# What a Cytochrome Surface Asks of a Nanobody

Our target is a c-type cytochrome from Geobacteraceae, a member of a family of haem proteins that carry electrons. Our binder is a nanobody, a single antibody domain that reaches out with three loops, CDR1, CDR2 and CDR3. Everything here, structures and outcomes alike, is computed; no assay stands behind it.

Target sequence: MTSGYWKRWAAAVSFVAAVSGCGAEKGEKVTKNLLARGGKLFSVHCVGCHPAGENRIYPQKSLHAVDLRANGITTADDIVAVIRNPGRGMKKFDKSTLPDADARAIAQYILATF

Starting binder sequence: QVQLQESGGGLVQAGGSLRLSCAASGTIGEITLMGWYRQAPGKEREFVATISWNGIISYADSVKGRFTISRDNAKNTVYLQMNSLKPEDTAVYYCAVKATVDGNLYRKRDYWGQGTQVTVSS

Predicted structure:
């Protein structure tokens, strides 16, 4: 059998794709209930600095889709990463303050709304 | 295609009131955000008030307590009640609507009205 050396890269990629069960965890459906919960959490934690999806500190880093894309932010995971390790001018939200499920709900609300 | 028509602007003395309205018409996706922005001479356009599809309302600090945003979803119309007007509120007020395209929550388009002048005399 000749499925040897040169297919090792393809197999490794396939193995990584099989481990993309991480993608399954991130594939939770966006439902009305999730967006409603995200909106409530946004109003509690975010709206003070992000009214209307704007940014009071850095206007070019708004939460609107055009600014998110310009700053390389395209997925809910990207938004959660910013929530966990923000730049200057934004409060850091750790998991004890904002659990992962809550951060994801906020992220999905942002992506759907702005 | 969505088209926006603002009305209700005009000239008013300081302390007075105006009510702006904006009706959206045309082929409309799901509206995710509606609201008002304004631009004074020599200034950049700034946020005034918005209401999201879940009913989350935001106001600029300069208008909180004086302005009230509301909407009528059946008519795709948003309103701005402006009370206790100040000369600093003088601007062109623009209605803005963000709506989905092709039924995709992640593909949205911004629509803007032509603007309505609000002038507050001292």
């Amino acid at each position: 059998m000749t499925s040897g050396y040169w297919k090792r890269w393809a197999a490794a990629v396939s193995f990584v794709a099989a481990v993309s069960g991480c993608g399954a965890e991130k594939g939770e459906k966006v439902t009305k209930n999730l967006l409603a919960r995200g909106g409530k959490l946004f109003s509690v934690h975010c709206v003070g600095c992000h009214p209307a999806g704007e940014n009071r500190i850095y206007p070019q880093k708004s939460l609107h889709a055009v600014d998110l894309r310009a700053n390389g932010i395209t997925t809910a995971d990207d938004i959660v990463a910013v929530i966990r390790n923000p730049g200057r001018g934004m409060k850091k939200f750790d998991k004890s303050t904002l659990p992962d499920a809550d951060a994801r709900a906020i992220a999905q609300y942002i992506l759907a709304t702005f | 295609q969505v088209q926006l028509q603002e009305s209700g602007g005009g000239l008013v003395q300081a302390g007075g009131s105006l009510r702006l309205s904006c009706a959206a018409s045309g082929t409309i996706g799901e509206i995710t955000l509606m609201g008002w922005y304004r631009q004074a001479p020599g200034k950049e356009r700034e946020f005034v008030a918005t209401i999201s599809w879940n009913g989350i309302i935001s106001y600029a600090d300069s208008v909180k307590g004086r302005f009230t945003i509301s909407r009528d979803n059946a008519k795709n119309t948003v309103y701005l009640q402006m009370n206790s007007l100040k000369p600093e509120d003088t601007a062109v007020y623009y209605c803005a609507v963000k709506a989905t395209v092709d039924g995709n929550l992640y593909r949205k388009r911004d629509y803007w009205g032509q603007g309505t002048q609000v002038t507050v005399s001292s």

Residues are numbered sequentially along each chain. In the starting model, the binder's CDR2 lies along a target helix, where Trp53 and Ile56 meet Leu35, Gly39 and Ser43, and reaches a loop at Pro51 and Ala52. CDR1 and CDR3 cover the target's C-terminal end, from Leu111 to Phe114. At the edge, the binder's Asp61 forms a salt bridge with the target's Arg56. Each candidate below changes the running best, which at first is this starting design.

## CDR2 and CDR3 against the loop and the C-terminal end

Problem: What happens to affinity for the target when valine in place of Ser58 and isoleucine in place of Lys108 are introduced together? Ser58 sits against the target's Pro51 and Ala52 and hydrogen-bonds to the backbone of Ala52. Lys108 hydrogen-bonds to the backbone of Leu111 and lies along Ala112, Thr113 and Phe114.

Solution: Predicted affinity falls, by a large margin, and the running best stays. The model finds no dependable placement, so there are no new contacts to read. A likely factor is that neither new side chain can hydrogen-bond, but the pair cannot be separated.

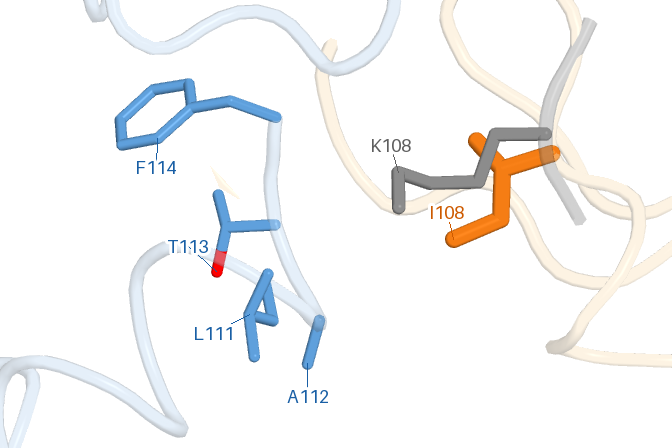
Isoleucine in place of Lys108, laid onto the earlier design's pose, near target residues Leu111, Ala112, Thr113 and Phe114; old side chain gray, new one orange, target residues blue. In every panel, a dashed line is a polar contact in that particular model; the description keeps to bonds found in a majority of the models.

Problem: Could isoleucine in place of Thr50 and glutamine in place of Lys98 give the binder a tighter hold? Thr50 touches the target's Ala52, and Lys98 rests against its Phe114.

Solution: No, the predicted hold is much looser, and the running best is unchanged. Again the placement is unreliable. Glutamine removes a positive charge and isoleucine adds bulk, but nothing here shows which mutation matters.

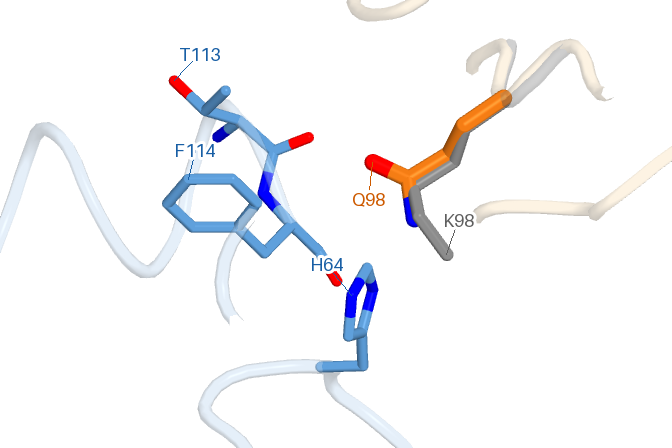
Glutamine in place of Lys98, laid onto the earlier design's pose, near target residues His64, Thr113 and Phe114.

Problem: Relative to the running best, is the candidate with tyrosine in place of Thr50 a tighter or a looser binder? This mutation comes alone, at the spot that touches Ala52.

Solution: Looser, the model predicts, and plainly so; the running best stays. Tyr50 keeps Ala52 and adds the target's Phe114. Meanwhile the binder's Asn54 loses its hydrogen bond to the backbone of Leu35, and Ser58 loses both its bond and its packing at Ala52. The large ring probably crowds its neighbours out of place.

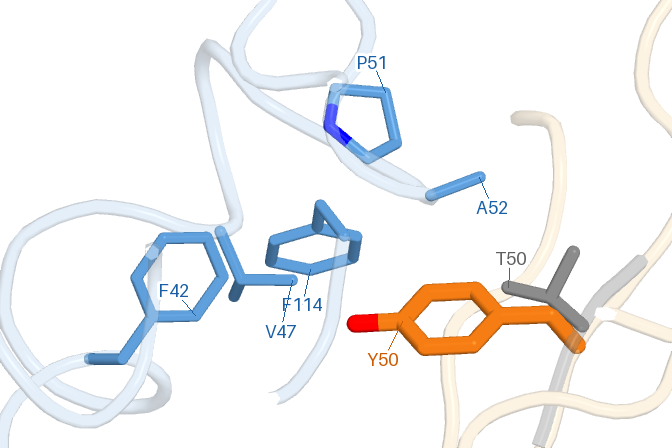
Tyrosine in place of Thr50, near target residues Phe42, Val47, Pro51, Ala52 and Phe114.

Problem: How would binding shift if the binder took on proline in place of Tyr59? Tyr59, late in CDR2, has no steady contact with the target.

Solution: It would probably not shift, so the running best is kept. Pro59 makes no steady contact either. Nearby, Asn54 trades its hydrogen bond to the backbone of Leu35 for one to the target's Tyr109. A side chain that touches nothing on the target likely has little to lose.

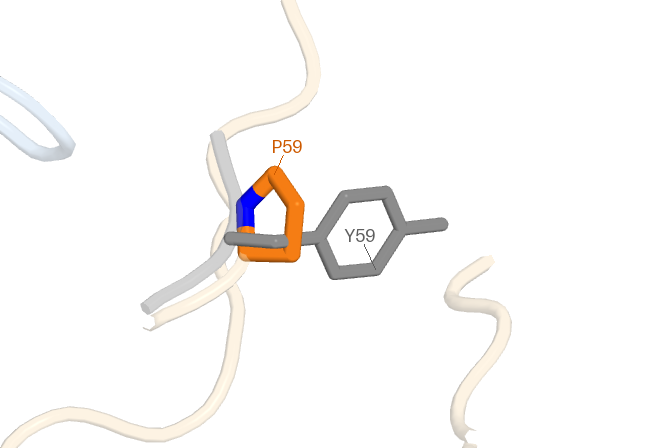
Proline in place of Tyr59, with no target residue close enough to be drawn.

Problem: Consider arginine in place of Ser58, the small residue set against Pro51 and Ala52 and bonded to the backbone of Ala52. Does it raise, lower or preserve binding?

Solution: It lowers predicted binding, and heavily; the running best stands. No trustworthy placement emerges, so the contacts cannot explain the loss. One plausible reading is that a long, charged side chain suits this small, uncharged pocket of neighbours badly.

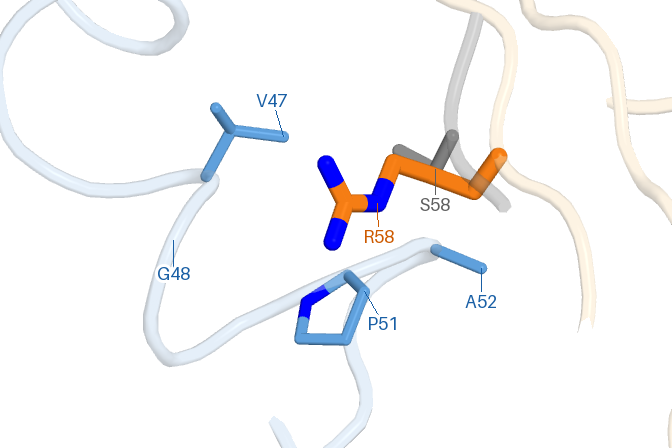
Arginine in place of Ser58, near target residues Val47, Gly48, Pro51 and Ala52.

Problem: True or false: leucine in place of Trp53, together with isoleucine in place of Lys98, would cost the binder some of its binding. Trp53 lies on the target's Leu35 and hydrogen-bonds to Thr113, while Lys98 rests on Phe114.

Solution: True; a large loss is predicted, and the running best remains. The model cannot settle on a pose. Leucine can neither make Trp53's hydrogen bond nor offer its broad ring, which may contribute, though the change at Lys98 is tangled up with it.

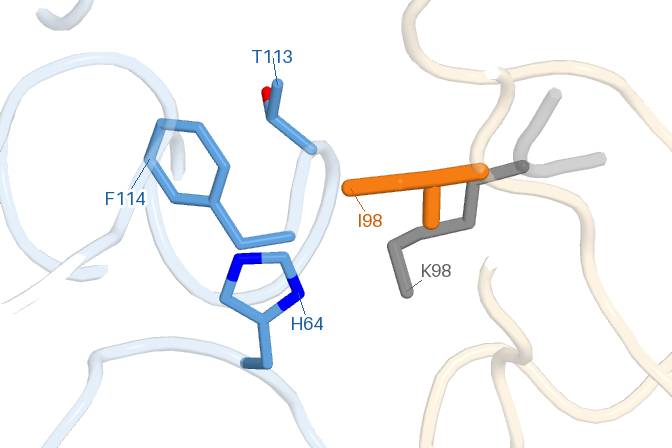
Isoleucine in place of Lys98, laid onto the earlier design's pose, near target residues His64, Thr113 and Phe114.

Problem: What happens to affinity when phenylalanine in place of Tyr106 is introduced? Tyr106, in CDR3, hydrogen-bonds to the target's Gln108 and sits on Leu111.

Solution: Predicted affinity holds steady, and the running best does not change. Phe106 gives up the bond but rests on Val30, Leu111 and Ala112. Trp53 also gains packing on Tyr109 and Thr113, and Asn54 swaps its bond to the backbone of Leu35 for one to Tyr109. The added packing probably offsets the lost hydrogen bond.

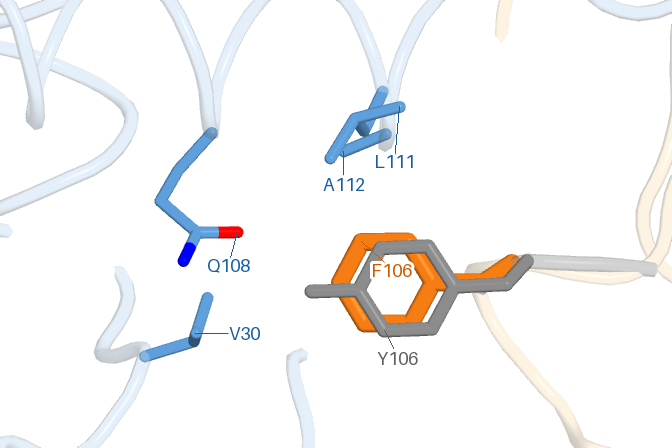
Phenylalanine in place of Tyr106, with the old binder laid onto the new pose, near target residues Val30, Gln108, Leu111 and Ala112.

Problem: Could phenylalanine in place of Lys98 and serine in place of Lys108 tighten the hold? Lys98 meets Phe114; Lys108 bonds to the backbone of Leu111 and spans Ala112 to Phe114.

Solution: No, a far looser hold is predicted, and the running best stays. With no reliable pose, the contacts say little. Two positive charges disappear together and serine is much shorter than lysine, so either mutation could be responsible.

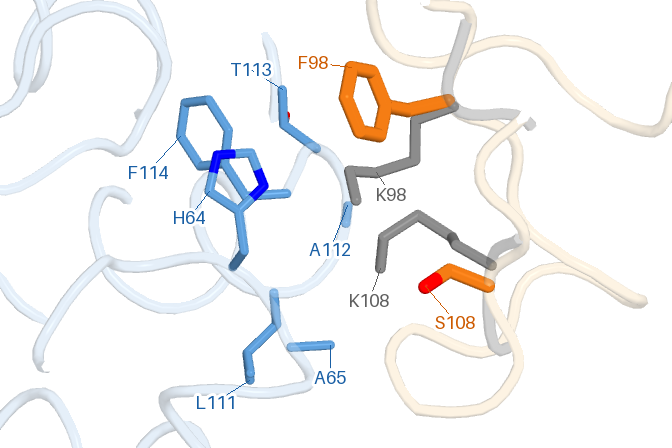
Serine in place of Lys108 and phenylalanine in place of Lys98, laid onto the earlier design's pose, near target residues His64, Ala65, Leu111, Ala112, Thr113 and Phe114.

## The tip of CDR2, between the helix and Tyr109

Problem: Relative to the running best, is the candidate with aspartate in place of Ser52 tighter or looser? Ser52 hydrogen-bonds to the target's Tyr109.

Solution: Tighter, by prediction, and this candidate becomes the running best. Asp52 keeps the bond to Tyr109 and adds packing on Tyr109 and Thr113. Its slightly larger, charged side chain probably serves the same hydrogen bond well while covering more surface.

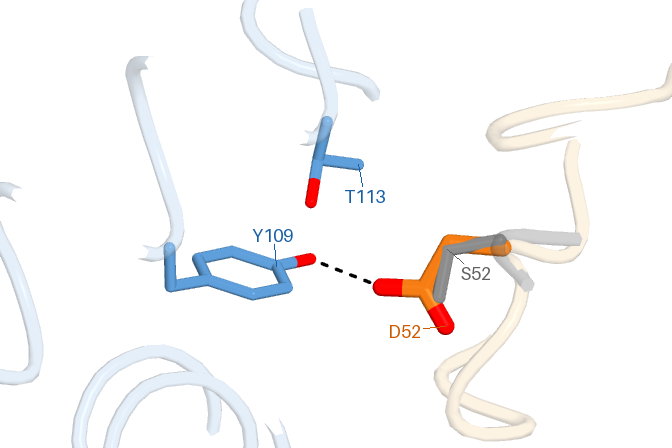
Aspartate in place of Ser52, near target residues Tyr109 and Thr113.

Problem: How would binding shift if this new running best took on phenylalanine in place of Asn54? Asn54 hydrogen-bonds to the backbone of the target's Leu35.

Solution: It would probably strengthen, and the mutation is carried forward. Phe54 loses that bond but settles among Lys32, Leu35, Ala36 and Tyr109. Trp53 gains contact with Lys32, while Asp52 gives up its packing on Thr113. An aromatic ring likely suits this largely nonpolar patch better than a small polar group.

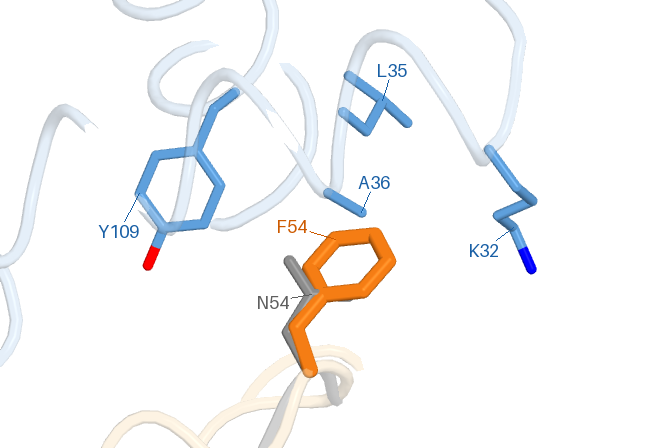
Phenylalanine in place of Asn54, with the old binder laid onto the new pose, near target residues Lys32, Leu35, Ala36 and Tyr109.

## CDR1, the CDR2 floor and the CDR3 ridge

Problem: Consider phenylalanine in place of Thr32 with threonine in place of Ser58. Thr32, in CDR1, touches Thr113 and hydrogen-bonds to its backbone; Ser58 holds Pro51 and Ala52 as before. Is binding raised, lowered or preserved?

Solution: Lowered, by a large predicted margin, so the running best stays. Phe32 reaches only Ala112, Thr58 only Pro51, and both hydrogen bonds are gone. Ile56 also loses Tyr109. Phenylalanine's side chain cannot hydrogen-bond, which likely hurts; threonine's can, so its lost bond is left unexplained.

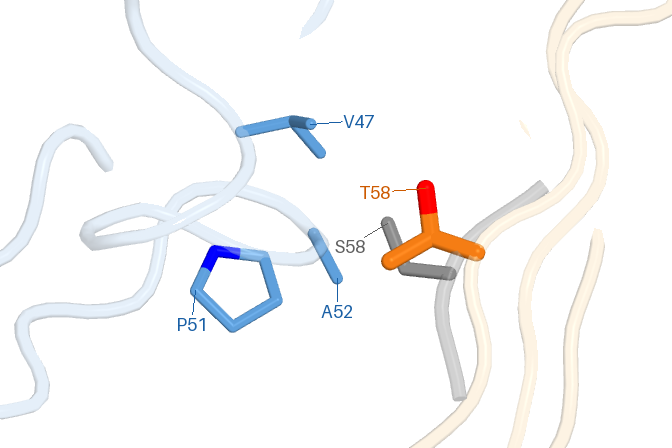
Threonine in place of Ser58, near target residues Val47, Pro51 and Ala52.

Problem: True or false: alanine in place of Thr50 and tryptophan in place of Leu105 would cost the binder some binding. Thr50 touches Ala52, and Leu105, in CDR3, touches Ala112.

Solution: False; the model predicts a gain, and both mutations join the running best. Trp105 spreads over Val30, Thr31, Lys32, Leu35 and Ala112, while Ala50 has only a faint contact with Ala52. The binder's Tyr37 and Phe47 also gain packing on Glu54. The wide aromatic surface of tryptophan is a likely contributor, though the two mutations are not tested apart.

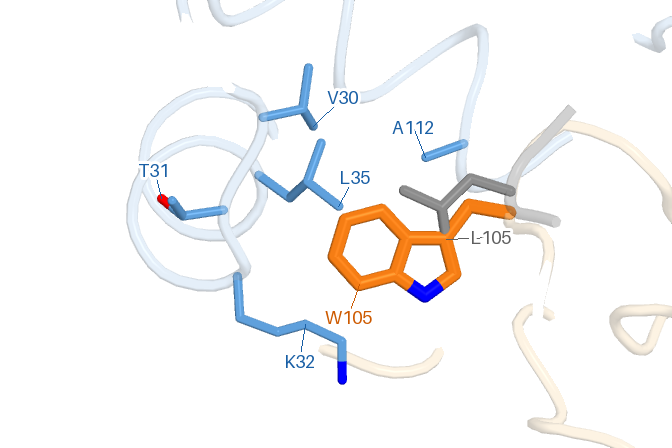
Tryptophan in place of Leu105, near target residues Val30, Thr31, Lys32, Leu35 and Ala112.

Problem: What happens to affinity when phenylalanine in place of Tyr106 enters this updated binder? Tyr106 now bonds to Gln108 and rests on Leu111 and Ala112.

Solution: Predicted affinity holds steady once more, and the running best is retained. Phe106 touches Val30, Leu111 and Ala112. Asp52 gains packing on Thr113, while Trp105 loses Ala112. As before, packing on nonpolar neighbours seems to make up for the missing bond.

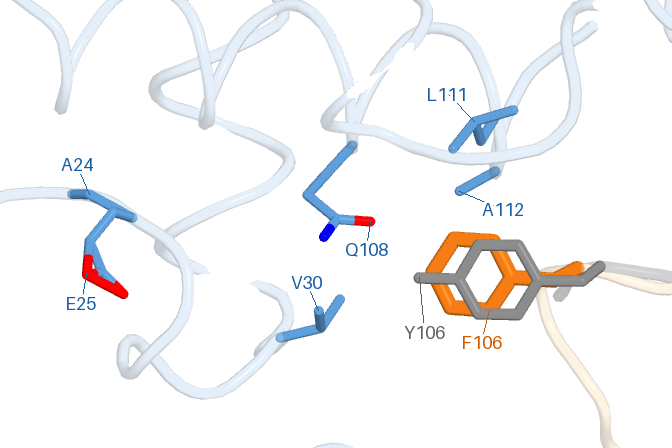
Phenylalanine in place of Tyr106, near target residues Ala24, Glu25, Val30, Gln108, Leu111 and Ala112.

Problem: Could isoleucine in place of Ser58 give a tighter hold? Ser58 still sits on Pro51 and Ala52 and bonds to the backbone of Ala52.

Solution: No, the predicted hold is plainly looser, and the running best stays. Ile58 touches the target's Val47 and Pro51 but loses Ala52 altogether. The binder's Phe47 loses Glu54, and Ile56 loses Ser43 and Tyr109. A bulkier side chain that cannot hydrogen-bond probably disturbs this close contact.

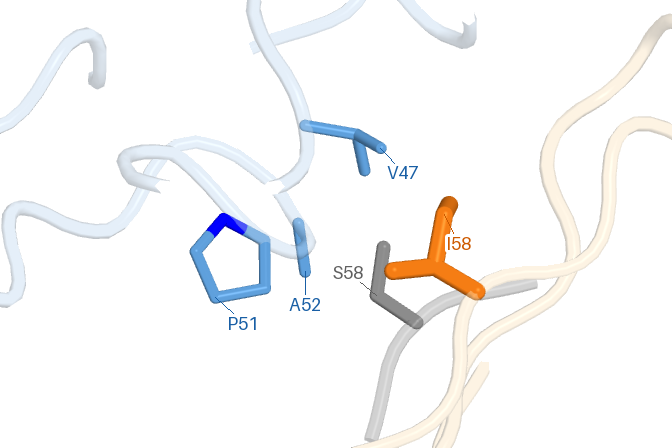
Isoleucine in place of Ser58, near target residues Val47, Pro51 and Ala52.

Problem: Relative to the running best, is the candidate with arginine in place of Phe54 tighter or looser? Phe54 lies among Lys32, Leu35, Ala36 and Tyr109.

Solution: Looser, the prediction says, by a plain margin; Phe54 stays. Arg54 keeps only Ala36. The binder's Glu30 loses its salt bridge with Lys32, and Trp53 loses Lys32 and Ala112, although Asp52 gains Thr113. Putting a positive charge near the target's own Lys32 is probably unfavourable.

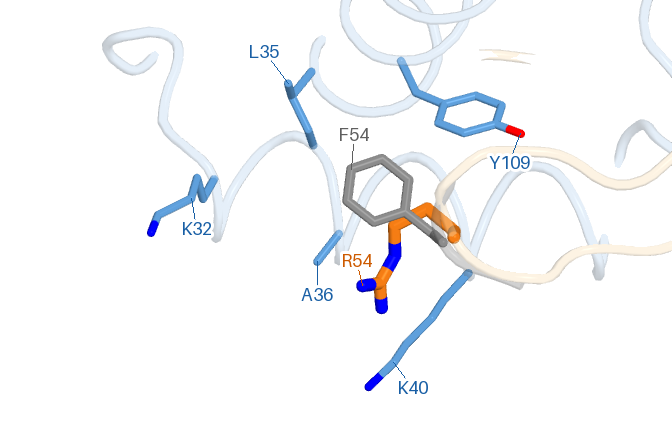
Arginine in place of Phe54, near target residues Lys32, Leu35, Ala36, Lys40 and Tyr109.

Problem: How would binding shift with proline in place of Thr32 and methionine in place of Ile56? Thr32 touches Thr113 and bonds to its backbone; Ile56 rests on Gly39, Ser43 and Tyr109.

Solution: It would likely weaken, and by a lot, so the running best stands. Pro32 has no steady contact, and Met56 moves to Phe42 and Ser43. Trp53 loses Ala112 and its bond to Thr113, though Lys98 gains a bond to the backbone of Phe114. Proline's side chain cannot replace threonine's hydrogen bond, a probable part of the loss, but methionine's share is unknown.

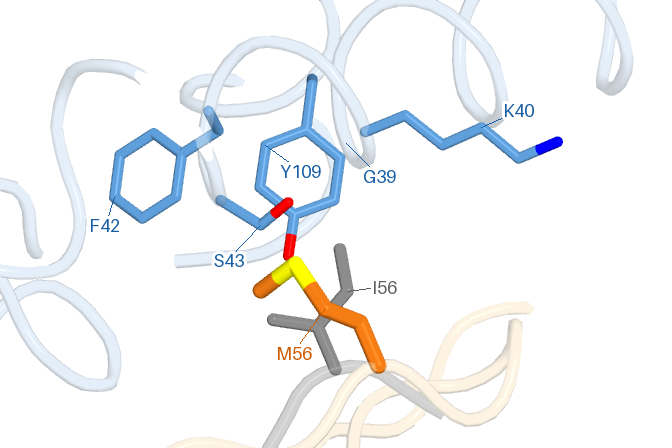
Methionine in place of Ile56, near target residues Gly39, Lys40, Phe42, Ser43 and Tyr109.

Problem: Consider asparagine in place of Thr32 with phenylalanine in place of Tyr59. Thr32 has the contacts just described, and Tyr59 only grazes Pro51. Does the pair raise, lower or preserve binding?

Solution: It preserves predicted binding, and the running best is kept. Asn32 still touches Thr113 and hydrogen-bonds to the backbone of Ala112. Phe59 makes a hydrogen bond to Arg56 through its own backbone. Ile56 loses Ser43 and Trp105 loses Ala112. Asparagine is polar like threonine, which probably helps it stand in.

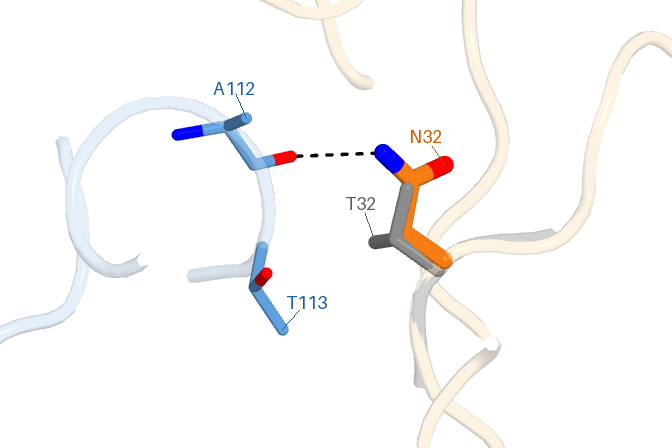
Asparagine in place of Thr32, near target residues Ala112 and Thr113.

## The complex as a whole

The best design overall carries aspartate in place of Ser52, phenylalanine in place of Asn54, alanine in place of Thr50 and tryptophan in place of Leu105. It is predicted to bind far better than the starting design, with a confidently modelled interface.

Final binder sequence: QVQLQESGGGLVQAGGSLRLSCAASGTIGEITLMGWYRQAPGKEREFVAAIDWFGIISYADSVKGRFTISRDNAKNTVYLQMNSLKPEDTAVYYCAVKATVDGNWYRKRDYWGQGTQVTVSS

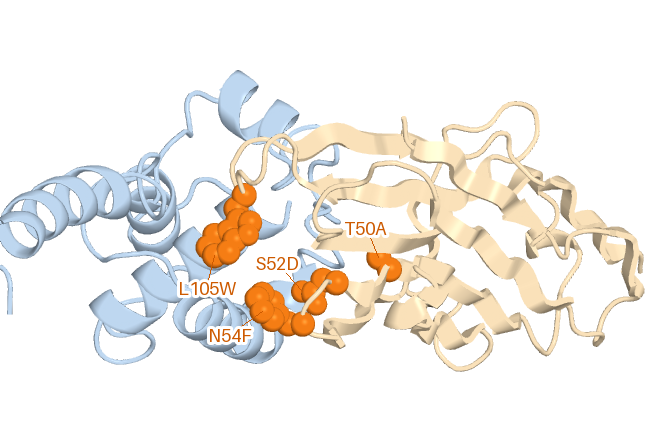
The whole final complex, target pale blue and binder pale orange, with the side chains that differ from the start as orange spheres.

## What this target wants from a binder

The predictions favor broad aromatic side chains where the binder meets the target's helix and its C-terminal end. Phe54 has the clearest support, since both asparagine and arginine are predicted to do less well there. Trp105 looks valuable too, though it arrives with Ala50. Trp53 bridges the helix and Thr113 in the model, but its only replacement is tested alongside another mutation.

Position 52 favors aspartate, bonded to the target's Tyr109. Position 58 favors a small serine that fits against Pro51 and Ala52: arginine and isoleucine each weaken predicted binding on their own, and valine and threonine appear only in weakened pairs. At position 32, a polar side chain able to reach the backbone of the C-terminal end seems wise; asparagine is tolerated, while phenylalanine and proline occur in pairs that lose heavily.

Position 50 is best kept small, since tyrosine is predicted to hurt. Keeping Lys98, Lys108 and Ile56 is the cautious choice, because every replacement tried there falls in a losing pair, so none is blamed alone. Position 106 accepts tyrosine or phenylalanine, and position 59 appears forgiving. The salt bridge from Asp61 to Arg56 and the bond from Tyr37 to Glu54 persist in the final model, but no mutation tests them.